# Design review of a minibinder against a Lachnospiraceae acyltransferase

The target is an acyltransferase from Lachnospiraceae.

Target sequence: MENAAYISPKCFFGSNKMHFGKGTFINYASFFDGSADIWIGGNCNIGMDCRFITGTHLIEDPSRRAGRYIAEPINIGNGCWIGAGVTILPGVTIGDGTVIGAGAVVTSNCENNSIYAGVPAKLIRRID

Starting binder sequence: SKHIEIDGMVFAPESFLHYLKVIAKNHGATLSEKELKKLQKFVLKREPKEYDELDALVKEFINQ

This is the structural model for those sequences.
């Protein structure tokens, strides 16, 4: 386990663009869009039922709001703790050692060594 | 029912089947559940360690 990342049952992979560091544990039923690369560092704990979404659409004409398809990568640092049921949106970077509370929707970058929670996720406090 | 490690990622068997399905699709093949289980057995016997090895084995299987 500590020399590898472990991927629990029922995980969905949209592509081969997942890169997980040593010691990372991916719990049950997480969804990896994979339209762009998803990087997760080492020694992370990813809760069950998380969604890593790299594909989206530009907001375009009122006749069809979901316009041109685009993809943006997700980058999660080392030593992060991502709570169960967290959704991470395209292009998000989460700094090393950061904790994301269960059920959060992460719409923008998160600083290192901090706790974020909520919908949308907001900084709760810094930790060290 | 065996775990396999590819590029430092250890997959539970069920998640590995899904991973193989995606790789096969990238090669233009849509495999049935029965075929995916055969592919999984084929791959496990060869013990690939890296994605490039795994990808080549999936391609080999599809072209049989």

All structures and binding outcomes described here are computed predictions, not measurements.

## The binder's strands and the target's N-terminal segment

Trial 1 makes three mutations in the starting binder, the first template: aspartate in place of Glu5, threonine in place of Phe11 and aspartate in place of Glu14. Glu5 grazes target Ala4, Phe11 rests against target Ile7 and Phe13, and Glu14 lies along target Lys10. The calculation strongly disfavors the variant, and the template stays. The binder can no longer be placed reliably on the target. Losing an aromatic ring from a hydrophobic patch is a plausible cause, but the three effects cannot be separated.

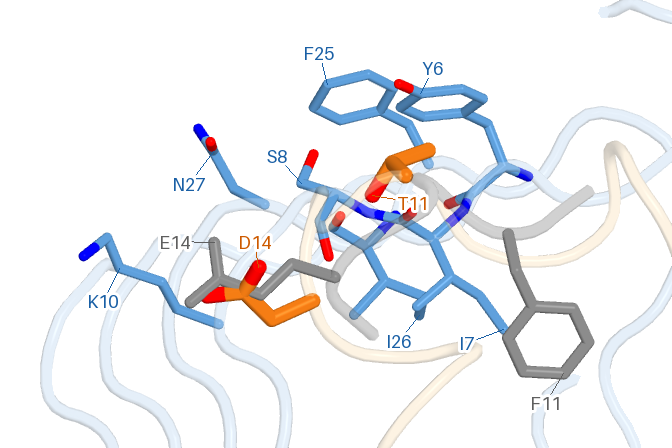
Threonine in place of Phe11 and aspartate in place of Glu14, laid onto the template's pose, with old side chains gray, new ones orange and target residues, including Ile7 and Lys10, blue. Throughout, dashed lines are the polar contacts of just the one model drawn; the description keeps to bonds found in a majority of the models.

Trial 2 puts phenylalanine in place of binder Glu5, which only brushes target Ala4. Predicted affinity is lower, and the mutation is dropped. The modelled binding position becomes uncertain, so no new contact explains the result.

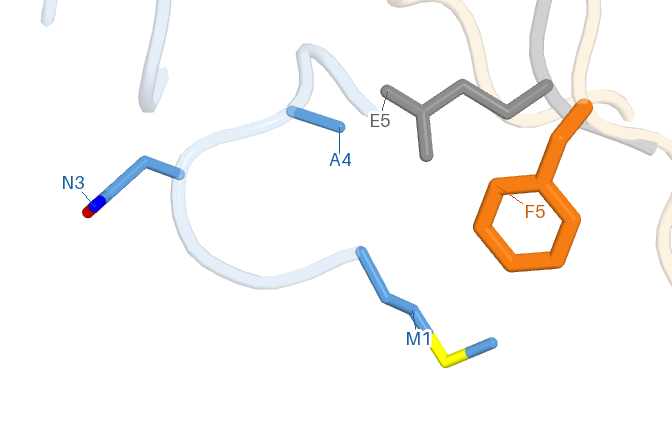
Phenylalanine in place of Glu5, near target Met1, Asn3 and Ala4.

Trial 3 tests leucine in place of Val10, a residue of the binder's second strand that forms backbone hydrogen bonds with target Ala5 and Ile7 and leans on target Tyr6. The variant ranks higher and becomes the template. Leu10 keeps these contacts, and binder Glu5 now settles against target Ala4. The longer hydrophobic side chain may seat the paired strands more snugly.

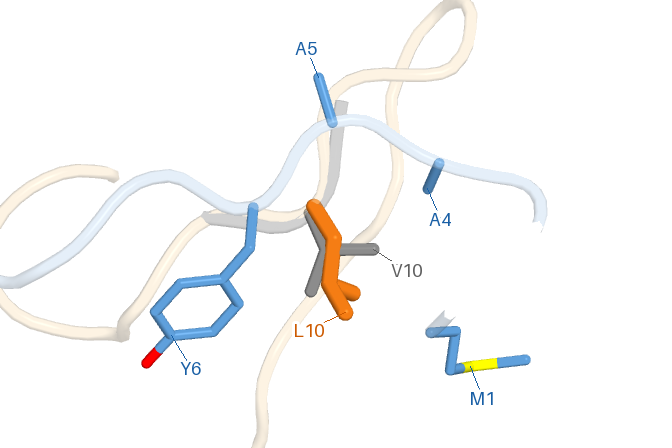
Leucine in place of Val10, with target Met1, Ala4, Ala5 and Tyr6.

Trial 4 combines isoleucine in place of Met9, valine in place of Phe11 and isoleucine in place of Ala12. In the template, Met9 touches target Ile7, Met18 and Phe20, and Phe11 touches target Ile7 and Phe13. Ala12 shares a backbone hydrogen bond with target Ile7 and sits against target Ser8 and Pro9. This set comes out far behind in the prediction and is discarded. No dependable complex emerges. Although β-branched residues generally suit strands, these may lack reach at positions 9 and 11 or crowd position 12.

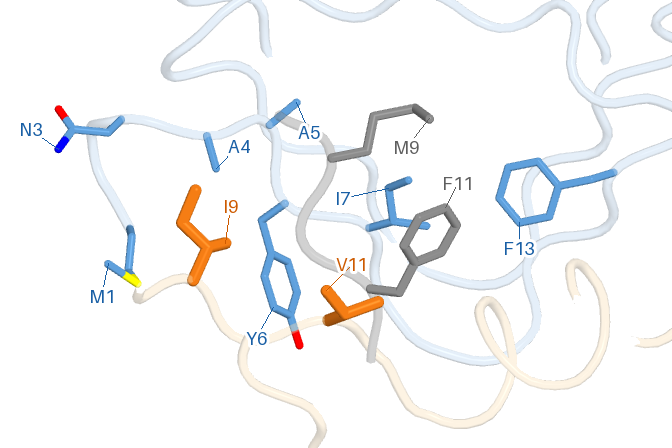
Isoleucine in place of Met9 and valine in place of Phe11, laid onto the template's pose near target Ile7 and Phe13.

## The binder's helices and the target's loop

Trial 5 places serine in place of His18, which sits in the binder's first helix and makes only glancing contact with target Cys11. Predicted affinity is much higher, and Ser18 joins Leu10 in the template. The serine forms a hydrogen bond to the backbone of target Phe13. Loops often leave backbone groups free to bond, and a short hydroxyl side chain probably fits this one better than the larger histidine ring.

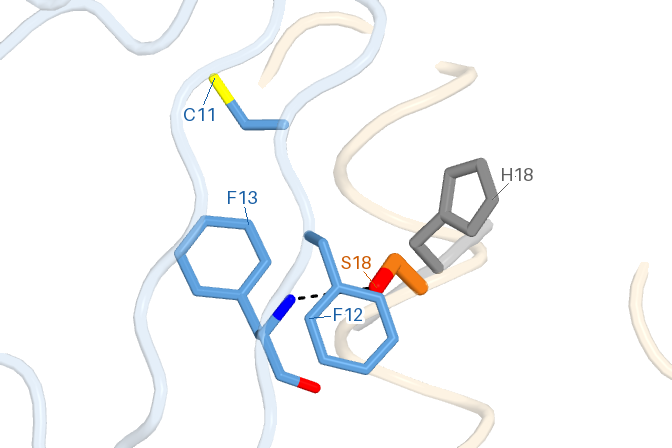
Serine in place of His18, beside target Cys11, Phe12 and Phe13.

Trial 6 has lysine in place of Leu44, in the binder's second helix, where the leucine has no lasting contact with the target. The variant ranks far lower and is set aside. Its placement on the target is unreliable, and interface contacts offer no explanation. The leucine may support the binder's own fold in a way that a charged residue cannot.

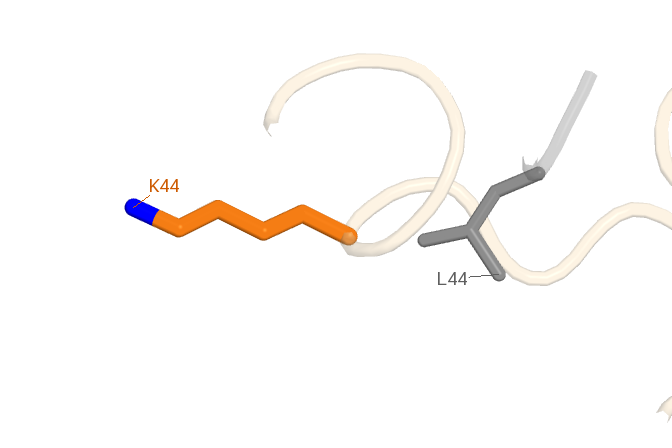
Lysine in place of Leu44, laid onto the template's pose, with no target residue close enough to show.

Trial 7 introduces lysine in place of binder Ser15, which hydrogen-bonds to the backbone of target Ser8, Lys10 and Cys11. The mutation is heavily disfavored by the calculation, so serine stays. The model finds no trustworthy arrangement of the two chains. The hydroxyl appears to nest in a bend of the target's loop, where a long lysine is unlikely to fit or reproduce those bonds.

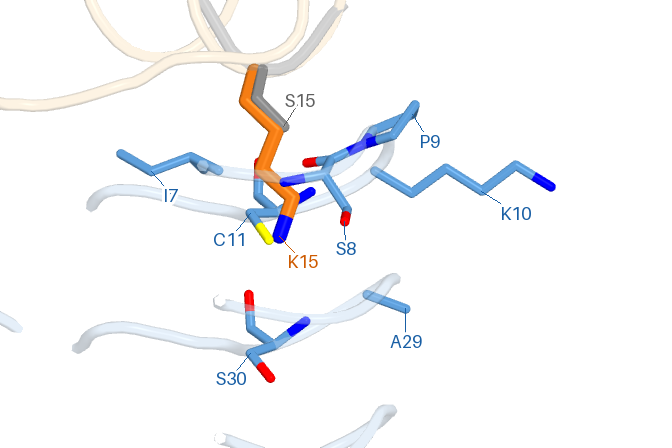
Lysine in place of binder Ser15, laid onto the template's pose near target Ser8, Pro9, Lys10 and Cys11.

Trial 8 uses asparagine in place of His27, a residue of the binder's first helix that does not steadily touch the target. Predicted affinity is essentially unchanged, and the template keeps histidine. Asn27 makes no persistent contact either, which probably explains why this polar exchange is tolerated.

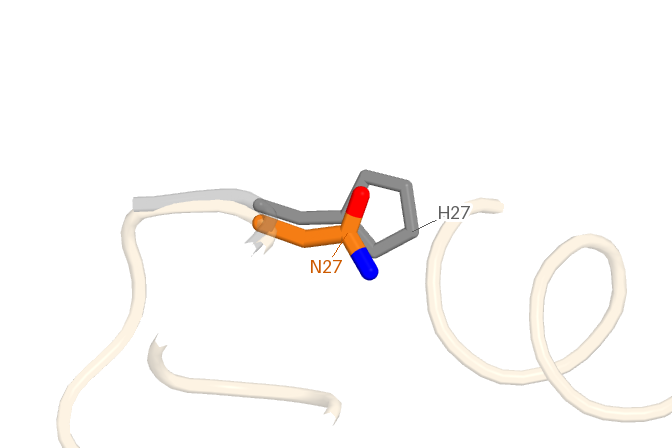
Asparagine in place of His27, with no target residue near enough to be drawn.

## Contacts across the target's strand and loop

Trial 9 brings together aspartate in place of Glu5, leucine in place of Ala12 and phenylalanine in place of Tyr51. Glu5 contacts target Ala4, while Ala12 pairs with the backbone of target Ile7 and touches target Ser8 and Pro9. Tyr51, in the binder's third helix, lies against target Asn16 and hydrogen-bonds to it. Predicted affinity is much lower, and none of the mutations is kept. The binding position is left in doubt. A shorter reach at 5, crowding at 12 and the missing hydroxyl at 51 could each contribute.

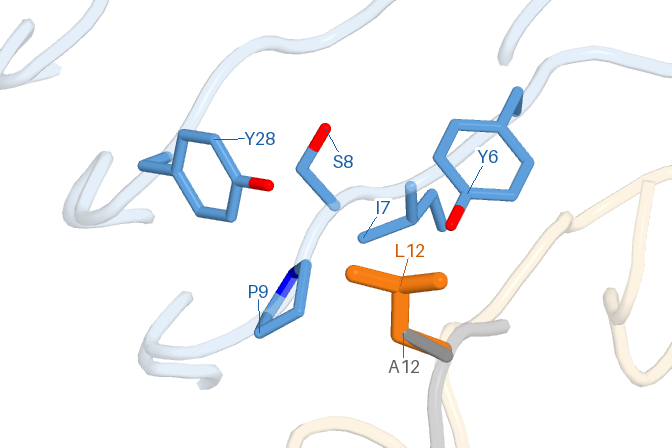
Leucine in place of Ala12, laid onto the template's pose near target Ile7, Ser8 and Pro9.

Trial 10 puts methionine in place of His3, methionine in place of Ser18 and histidine in place of Tyr51. His3 touches and hydrogen-bonds to target Tyr6, Tyr51 does the same with target Asn16, and Ser18 bonds to the backbone of target Phe13. The combination ranks far lower, leaving the template as it is. His51 preserves both interactions with Asn16. Binder Met3 touches target Tyr6 and binder Met18 touches target Phe12, both without hydrogen bonds, and binder Val22 loses contact with target Gly14. Nonpolar contact seems a poor substitute for the lost bonds, although no single mutation can be blamed.

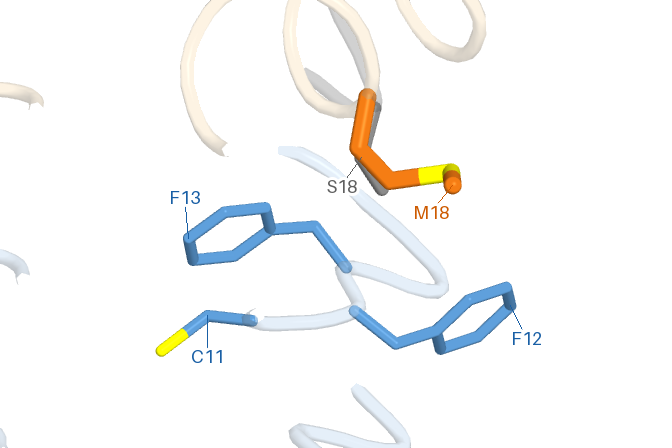
Methionine in place of Ser18, with target Cys11, Phe12 and Phe13.

Trial 11 changes the binder's first helix, with arginine in place of Leu17, proline in place of Val22 and asparagine in place of His27. Only Val22 consistently meets the target, at target Gly14 and Ser15. The variant comes out ahead in the prediction, and all three mutations enter the template. Pro22 touches the same residues as valine, Arg17 and Asn27 make no regular contact, and binder Ser18 gains a hydrogen bond to the backbone of target Cys11. Proline usually strains a helix, but here it may adjust how the helix meets the loop. Asn27 is neutral alone in trial 8, which points toward Arg17 or Pro22 without isolating either.

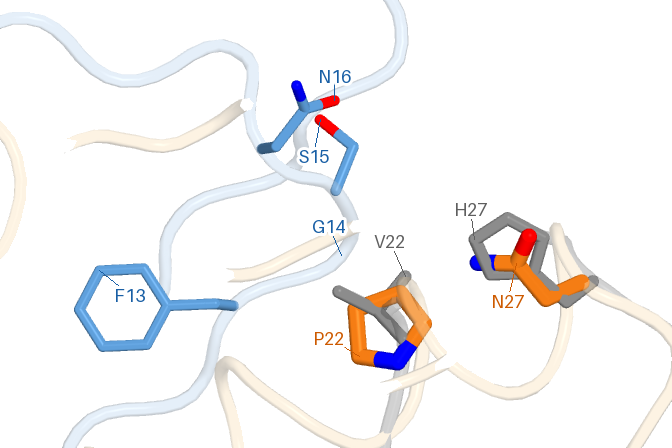
Proline in place of Val22 and asparagine in place of His27, with target Phe13, Gly14, Ser15 and Asn16.

Trial 12 tests leucine in place of binder Glu14, which lies along target Lys10. The calculation disfavors it, and glutamate is retained. Leu14 still touches the lysine, so the likely loss is the attraction between opposite charges, though no specific salt bridge is established.

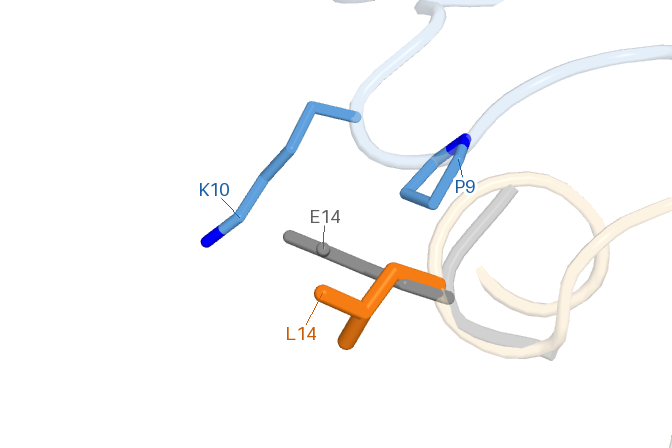
Leucine in place of Glu14, next to target Pro9 and Lys10.

Trial 13 examines aspartate in place of binder Glu5 on its own, where the glutamate rests on target Ala4. The variant ranks lower and is not carried forward. Asp5 scarcely reaches Ala4. Since the charge is the same, the missing methylene group probably matters, through either reach or aspartate's weaker preference for strands.

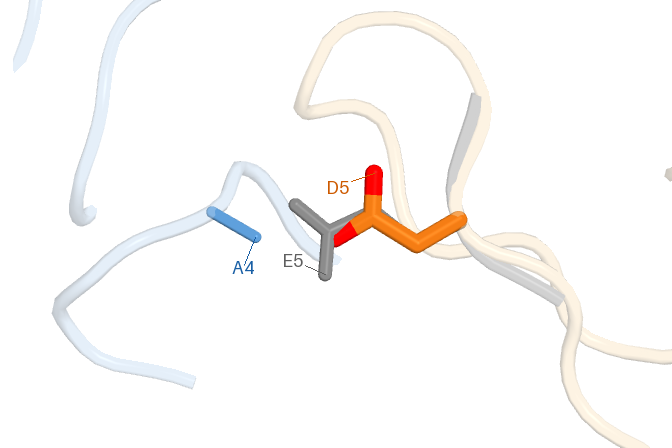
Aspartate in place of Glu5, beside target Ala4.

## The target's loop from Ser8 to Asn16

Trial 14 has glycine in place of binder Pro22, which sits against target Gly14 and Ser15. It comes out well behind in the prediction, and proline remains. Gly22 gives up those contacts and only skims target Phe13, while binder Met9 loses contact with target Met18. Position 22 seems to need some nonpolar bulk, which valine and proline both supply, and removing it may shift the binder more widely.

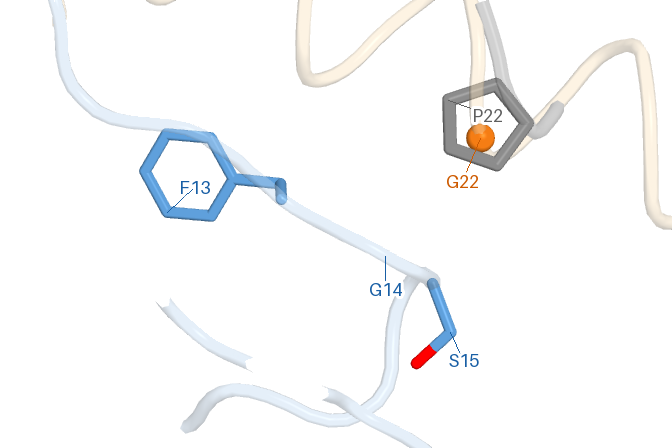
Glycine in place of Pro22, near target Phe13, Gly14 and Ser15.

Trial 15 combines valine in place of Phe11, arginine in place of Glu14 and valine in place of Ser18. Phe11 contacts target Ile7 and Phe13, Glu14 contacts target Lys10, and Ser18 bonds to the backbone of target Cys11 and Phe13. Predicted affinity is far lower, so the template holds. The variant has no well-defined position on the target. The lost ring, a positive charge beside Lys10 and the lost hydroxyl are all possible causes.

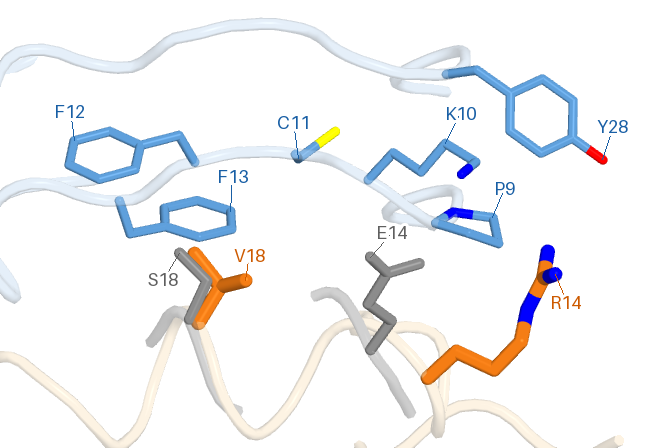
Valine in place of Ser18 and arginine in place of Glu14, laid onto the template's pose near target Lys10, Cys11 and Phe13.

Trial 16 puts glycine in place of binder Ser18, the hydrogen-bond partner of the backbone at target Cys11 and Phe13. The mutation is disfavored by the calculation and is not adopted. Gly18 makes neither bond and has only faint contact with Phe13. This suggests that serine's advantage involves its hydroxyl as well as its small size.

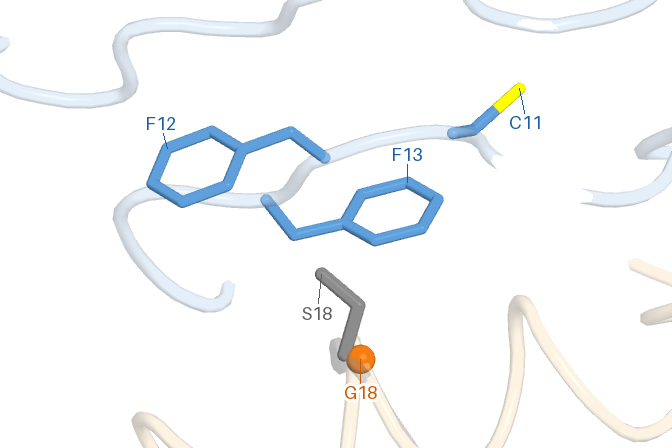
Glycine in place of Ser18, with target Cys11, Phe12 and Phe13.

Trial 17 introduces isoleucine in place of binder Ala12, which pairs with the backbone of target Ile7 and lies against target Ser8 and Pro9. The variant ranks much lower, and alanine stays. The complex cannot be modelled with confidence. A bulky side chain probably has no room where the target's strand turns into its loop, which also fits trials 4 and 9.

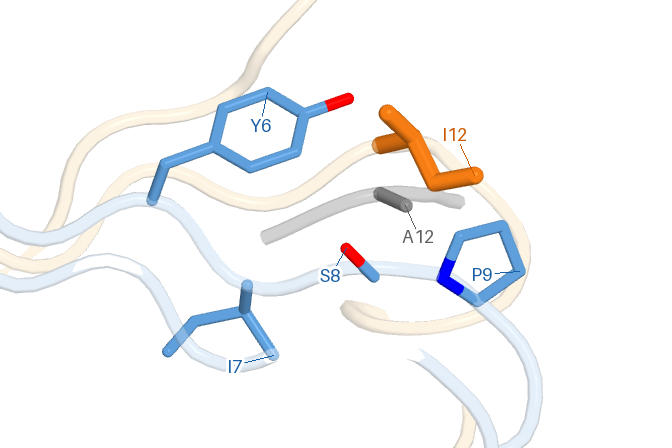
Isoleucine in place of Ala12, laid onto the template's pose near target Tyr6, Ile7, Ser8 and Pro9.

## The whole interface

The best design is the template from trial 11. It carries leucine in place of Val10, arginine in place of Leu17, serine in place of His18, proline in place of Val22 and asparagine in place of His27. Its predicted affinity is much higher than that of the starting binder, and its interface is modelled with confidence.

Final binder sequence: SKHIEIDGMLFAPESFRSYLKPIAKNNGATLSEKELKKLQKFVLKREPKEYDELDALVKEFINQ

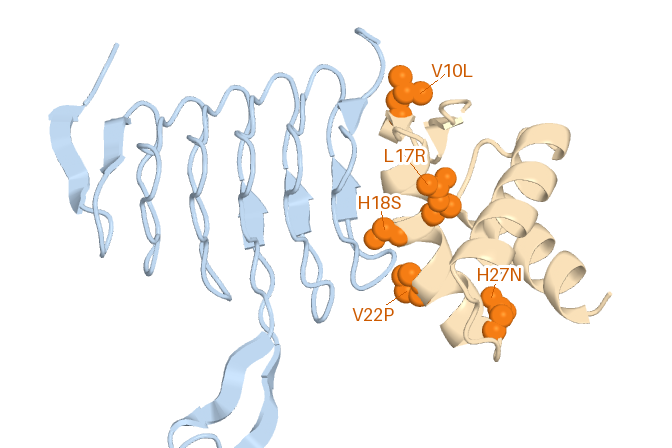
The whole final complex, with the target pale blue, the binder pale orange and side chains that differ from the start as orange spheres.

The predictions favor a binder that pairs with the target's N-terminal strand, using the backbones of binder Gly8, Leu10 and Ala12 to bond with target Ala5 and Ile7. Leucine is preferred to valine at 10, against target Tyr6, and alanine to isoleucine at 12. Glutamate at 5, against target Ala4, is preferred to aspartate or phenylalanine. Binder Met9 and Phe11 cover the hydrophobic patch of target Ile7, Phe13, Met18 and Phe20, while binder His3 meets target Tyr6 and binder Tyr51 meets target Asn16. These four binder residues change only in combinations, so their individual worth is less certain.

Along the target's loop, the predictions favor small hydroxyl side chains at binder positions 15 and 18 that bond to the target's backbone. They also favor glutamate at 14 beside target Lys10, and a compact nonpolar residue at 22 against target Gly14 and Ser15. They argue against bulk at 12 or 15, loss of the hydroxyl at 18, glycine at 22, and lysine in place of binder Leu44, even though that position makes no regular contact with the target.